Side-chain substitutions in a minibinder against a NYN domain-containing protein

The site on this NYN domain-containing protein mixes aromatic and aliphatic side chains with hydroxyl groups and charges of both signs. The chemical problem for a 63-residue helical minibinder is to complement that uneven surface well enough to repay the cost of displacing its water. All structures and outcomes described here are computed, and none rests on a binding measurement.

Target sequence: MFYRDERLALFIDGSNLYAAAKSLGFDIDYKLLRQEFMRRGKLLRAFYYTALLENDDYSPIRPLVDWLHYNGFTMVTKPAKEFTDSQGRRKVKGNMDIELTVDAMEIASHVDHIVLFSGDGDFRPLVEALQRKGVRVSVCSTIRSQPPMIADELRRQADNFIELDELREVVGRPPREDRPSRATSEEELADEG

Starting binder: DDEDSDDVDELEEILFLLPQHIDLVESVLDSDDDNEELRKILKKMKKIYEELKKEKEEIEEEQ

Predicted structure:
């Protein structure tokens, strides 16, 4: 449960939350997501974790980062090349787990409640460590996908589980099929170039 | 070859991240729908995404 006067921080595992929302068949409006949690407590910070693509031609993300920062998110990013697994491959999944964990542990003395947007069981030790510092931890993911996106050990560790599908009506964007045709027309014009 | 493996690994990274970034841009445009810079970026990202999905499928069919 949320207490209106508590100091709240959001930690968004970008890739994991994206996958959970897609498995449920909707897209998240991140401004509405932030606004919803501003209603639930005193939202101090909202962190969004994503890797960056090496080639800005594929994902020129700077205007997006600027917009999110202006709208109350702190974007935490890392070049994809900085994570090499034991097979010598560059990895993006889970590569932000360390950054998120360090940031959460550093903010722990300043907040009463953390909402972690991830179902990844690798976060169970983080949740336990935060709880030992007196921080309440809610986990937001889904059990309604096939298979469930929420790891059982993470759900059991959390003080509260927030089913993402229950947030659909508050933070969801319209289905892509129902979105304005303007974006589709611009795509058709671009193909002529 | 290592070059072929690196190409697939790079495509997988792009195809993993790009749709997530597309969703973020779309979310922003719902709130700031006259942002021409982001609209151009969105069109480019969507076009690239579809092209790279096709390229990955072609590589997988060859393997």

The binder's first helix supplies most of the starting interface, while its second lies along the target from Tyr58 to Leu64. Each trial makes substitutions in the parent, meaning the best binder so far, and only an improved variant replaces it.

Versus the starting parent, S31Y is predicted to bind better. Ser31, at the end of the first helix, touches only target Lys31. Tyrosine keeps that contact, reaches target Trp67 and forms a hydrogen bond to target Asp29. The ring probably covers surface that serine leaves open, although the binder also shifts, changing contacts elsewhere. S31Y is carried forward.

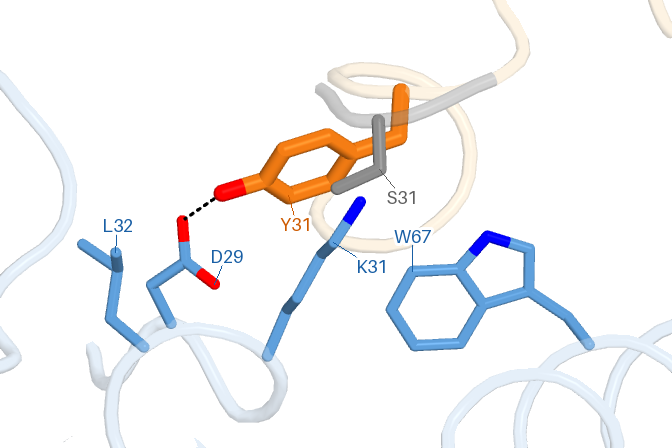
S31Y, with the old side chain in gray, the new one in orange, and target Asp29, Lys31, Leu32 and Trp67 in blue. Each close-up shows one of several predicted models, with close polar atoms joined by dashes; the discussion ignores those that don't recur across predictions.

When D30Y+Y31W is introduced into the parent, predicted binding improves. Binder position 30 trades a salt bridge with target Arg173 for packing against target Pro174 and Arg179. Binder Trp31 retains the contacts of tyrosine and adds target Leu32, and the pose moves again. Broader aromatic coverage may explain the gain, but this trial credits neither substitution alone. Both are kept.

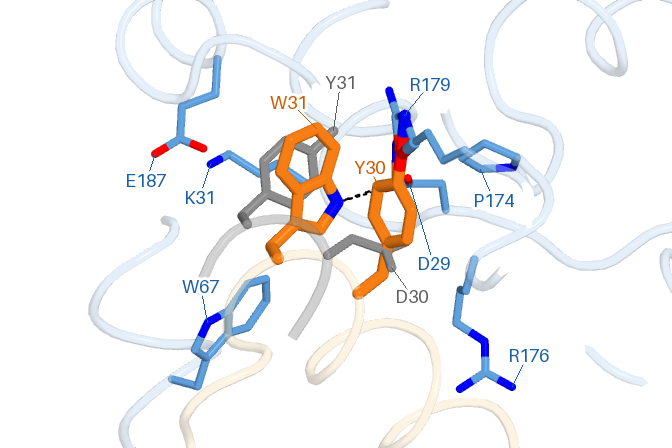
D30Y+Y31W with target Asp29, Lys31, Trp67, Pro174 and Arg179.

The binder is changed by L24E+I41Q. What follows is a severe impairment of predicted binding. In the parent, Leu24 nestles among target Tyr30, Tyr48 and Leu64, and Ile41 on the second helix rests on target Pro60. The variant cannot be placed reliably on the target, so its contacts are unknown. Burying a carboxylate in place of Leu24 is a plausible cause, though the two changes are not separated.

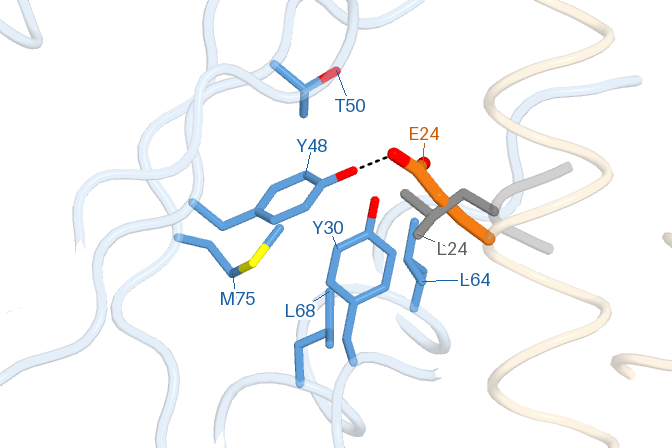
L24E with target Tyr30, Tyr48, Leu64 and Leu68.

E13Q+K44R, when compared with the parent, produces roughly equivalent predicted binding. Binder position 13, in the first helix, touches target Val92 either way. In the second helix, Arg44 keeps the hydrogen bond that lysine makes to the backbone of target Asp57 and adds a salt bridge to that residue, but loses contact with target Tyr58. These changes may offset each other, and the parent stands.

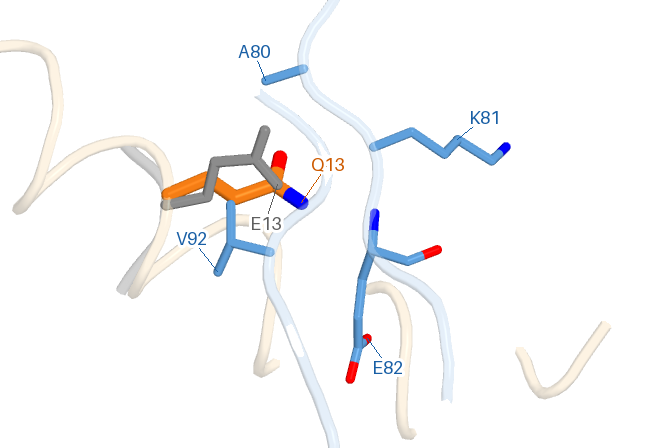
E13Q near target Glu82 and Val92, with the old binder overlaid on the new pose.

Versus the parent, S27F is computed to bind better. Ser27, in the first helix, forms a hydrogen bond to the backbone of target Tyr30. Phenylalanine gives this up and lies against target Asp29, Tyr30, Lys31, Trp67 and Arg173. Packing among aromatic rings and the aliphatic stems of charged residues appears to be worth more than the lost bond. Phe27 joins the parent.

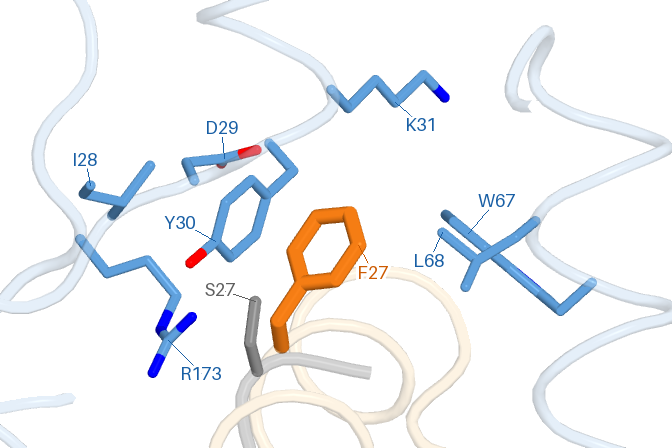
S27F with target Asp29, Tyr30, Lys31, Trp67 and Arg173.

When D9E is introduced, predicted binding is left essentially unchanged. Asp9, early in the first helix, only grazes target Arg90 and Lys91, whereas the longer glutamate forms a salt bridge with target Arg89. Such an ion pair may do little more than repay the cost of desolvating and ordering its partners. The substitution is not kept.

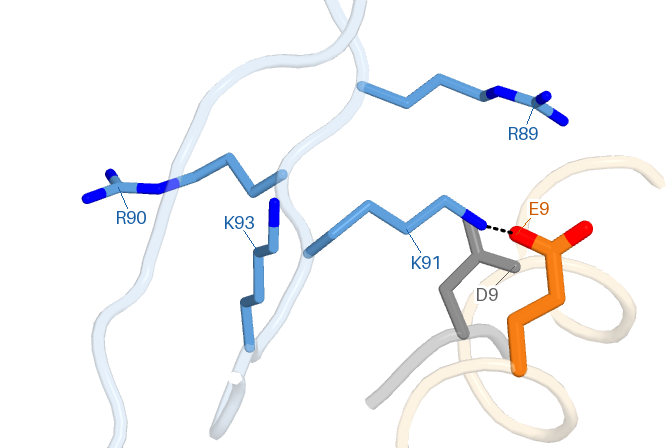
D9E with target Arg89, Arg90, Lys91 and Lys93.

The next trial makes D34V+I41V, with no net effect on modelled binding. Binder position 34 lies in the loop between the helices and has no persistent target contact in either form. Binder Val41 still meets target Pro60, suggesting that a smaller nonpolar side chain suffices there. Some added packing elsewhere brings no clear benefit, and the parent is retained.

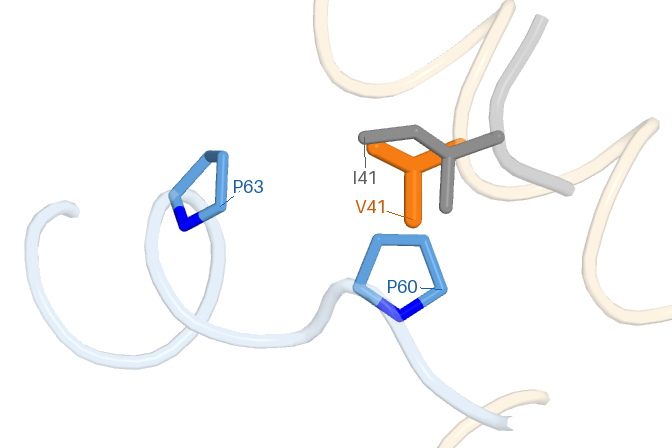
I41V with target Pro60 and Pro63.

Q20L+L38W, compared with the parent, produces much looser predicted binding. Binder Leu20 stays against target Ser15 and Tyr18 and adds Gly14, but cannot make glutamine's hydrogen bond to Ser15. Binder Trp38 touches target Pro63 as leucine does, while nearby binder Asp32 and Glu37 lose their packing against target Trp67 and Pro63, respectively. The missing amide, the added bulk in the second helix, or both could be responsible.

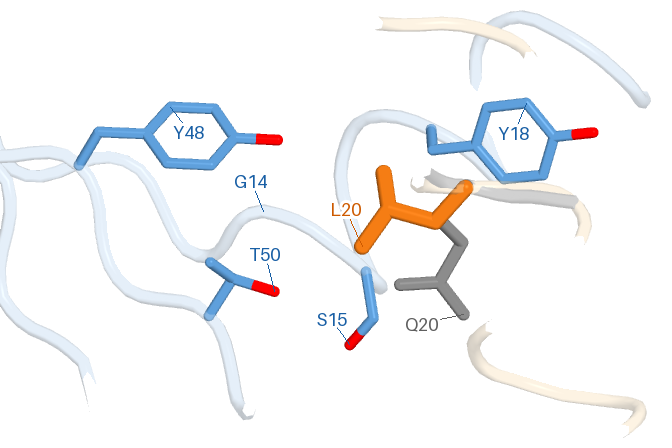
Q20L with target Gly14, Ser15, Tyr18, Tyr48 and Thr50.

Versus the parent, D23V+W31Q is predicted to bind far worse. Binder Val23 remains on target Tyr18 and removes a like-charge approach to target Asp27, but forfeits the salt bridge with target Arg173. Binder Gln31 holds only target Trp67, losing the hydrogen bond to Asp29 and the packing across Asp29, Lys31 and Leu32. Both losses may contribute.

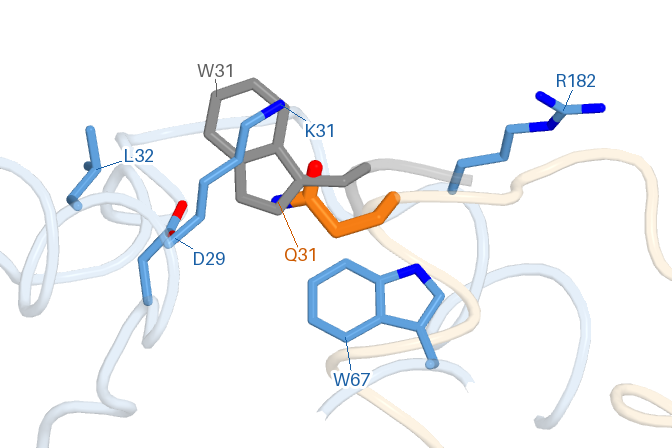
W31Q with target Asp29, Lys31, Leu32 and Trp67.

When P19F is introduced, computed binding stays about the same. Pro19, within the first helix, rests against target Tyr18, which the larger phenylalanine only brushes. The binder repositions, gaining contacts through Glu10, Ile14 and Phe16 while Gln20 loses its hydrogen bond to target Ser15. The new ring seems to find little surface to cover, and it is not adopted.

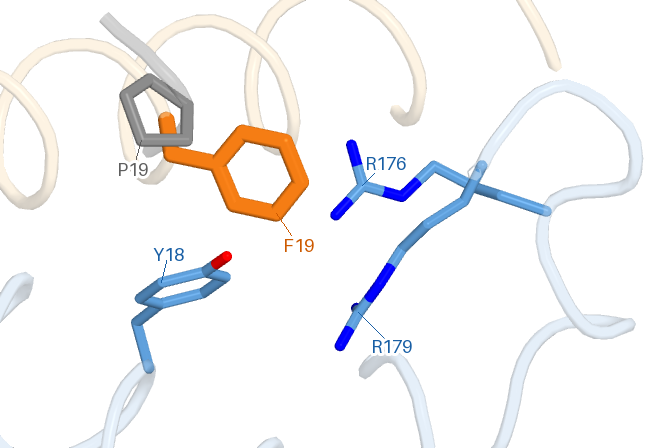
P19F with target Tyr18, Arg176 and Arg179.

The binder is changed by L24M+F27E, and a large impairment of predicted binding follows. Binder Met24 keeps target Tyr48 and Leu64 but loses Tyr30. Binder Glu27 forms hydrogen bonds to the backbone of target Tyr30 and Lys31, yet abandons Trp67 and Arg173 and brings its negative charge close to Asp29. Lost aromatic packing and repulsion are likely costs, although methionine may share the blame.

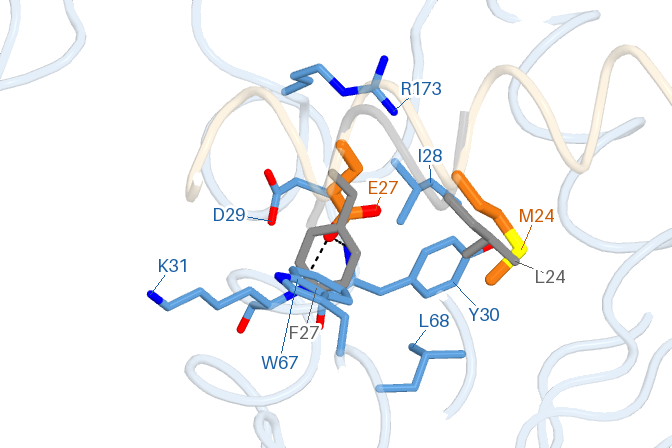
L24M+F27E with target Asp29, Tyr30, Lys31, Trp67 and Arg173.

L24W, set against the parent, produces looser predicted binding. The indole forms a hydrogen bond to target Tyr48 and reaches Thr50, Leu52, Ile61 and Met75, while losing Tyr30. Meanwhile, binder His21 loses its hydrogen bonds to target Thr50 and the Ala51 backbone, engaging the Leu53 backbone instead. The larger side chain apparently gains its contacts by displacing a well-placed polar neighbour. Leu24 stays.

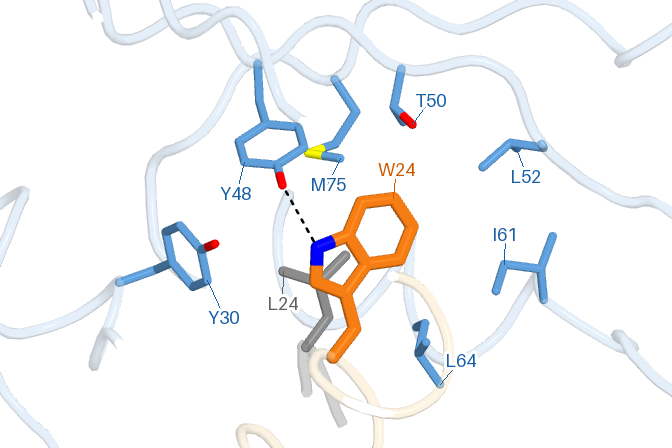
L24W with target Tyr30, Tyr48, Thr50, Leu52, Ile61, Leu64 and Met75.

Versus the parent, P19A+V28A is expected to bind better. Binder Ala19 still touches target Tyr18, and binder Ala28 keeps target Trp67 while releasing Leu64. Elsewhere, binder Glu10 and Ile14 gain target Val92, and the hydrogen bond from binder Gln20 to target Ser15 is among the contacts lost. The contacts do not readily explain the gain. Alanine favors a helix more than proline or valine does, which may help at either position. Both substitutions are carried forward.

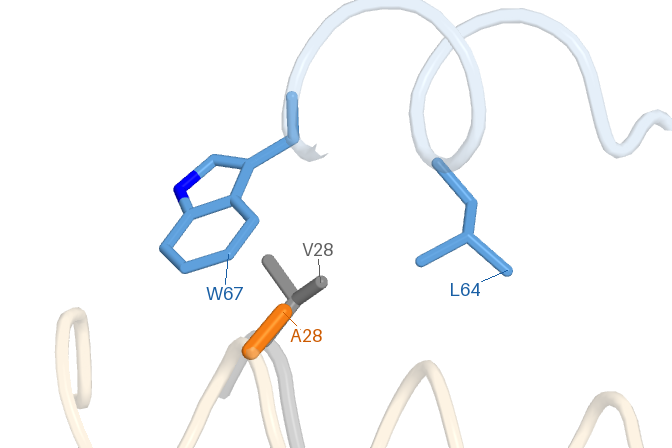
V28A with target Leu64 and Trp67.

When I14W+E37I is introduced into this new parent, predicted binding is essentially unchanged. Binder Trp14 keeps target Val92 and exchanges Tyr58 for Leu53, while binder position 37 meets target Pro63 as either residue. The added nonpolar surface seems to rearrange packing without extending it, and neither change is kept.

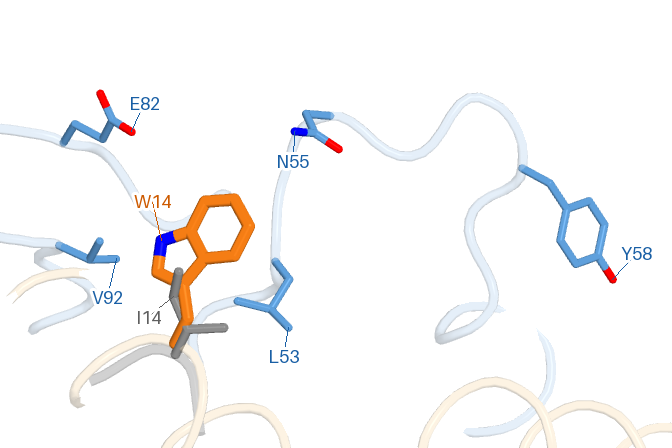
I14W with target Leu53, Tyr58 and Val92.

The binder is changed by W31Y, with no net effect on predicted binding. Tyrosine loses target Leu32 but preserves the hydrogen bond to Asp29 and the packing against Asp29, Lys31 and Trp67. Either ring appears adequate, which hints that D30Y supplies the earlier gain from D30Y+Y31W, although the background now differs. Trp31 remains in the parent.

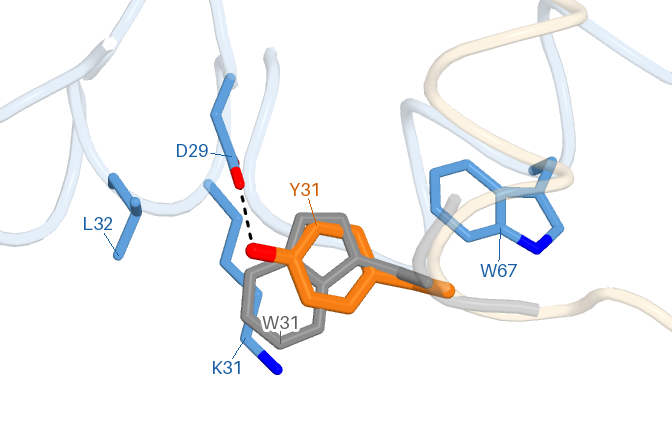
W31Y with target Asp29, Lys31, Leu32 and Trp67.

D6N+F27M, compared with the parent, produces about equivalent modelled binding. Near the binder's amino terminus, Asn6 leaves target Arg89 and only skims Arg90. Binder Met27 loses target Lys31 and Leu68 but still covers Asp29, Tyr30, Trp67 and Arg173, suggesting that nonpolar bulk matters more here than aromaticity. The parent is retained.

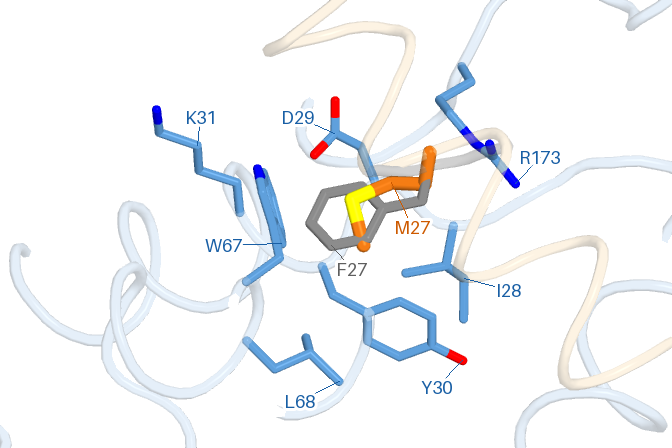
F27M with target Asp29, Tyr30, Lys31, Trp67, Leu68 and Arg173.

The best design overall carries P19A+S27F+V28A+D30Y+S31W. It is predicted to bind far better than the starting binder, and its interface is modelled with confidence.

Final binder: DDEDSDDVDELEEILFLLAQHIDLVEFALYWDDDNEELRKILKKMKKIYEELKKEKEEIEEEQ

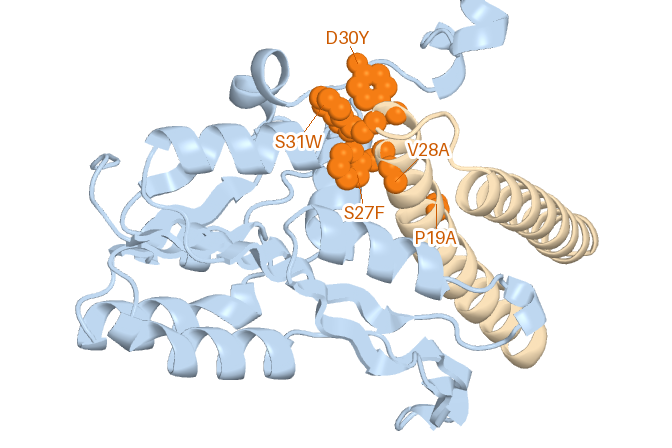
The final complex, with the target in pale blue, the binder in pale orange and the side chains that differ from the start as orange spheres.

The predictions favor a binder whose first helix ends in large side chains that cover target Asp29, Tyr30, Lys31 and Trp67. Binder position 27 suits phenylalanine or methionine, and position 31 suits an aromatic hydrogen-bond donor, either tyrosine or tryptophan. Tyrosine at position 30, facing target Pro174 and Arg179, and alanines at positions 19 and 28 are also favored, on evidence from paired substitutions.

In the middle of that helix, the predictions support keeping Leu24 among target Tyr30, Tyr48 and Leu64, together with its polar neighbours. In the final model, binder Gln20 forms hydrogen bonds to target Tyr48 and Thr50, binder His21 bonds to target Thr50 and the Ala51 backbone, and binder Asp23 pairs with target Arg173. Tryptophan at binder position 24 is disfavored, and so are the combinations that place glutamate at 24 or 27, leucine at 20 with tryptophan at 38, or valine at 23 with glutamine at 31. Extra salt bridges from binder positions 9 and 44, and larger rings at 14 and 19, bring no clear predicted gain.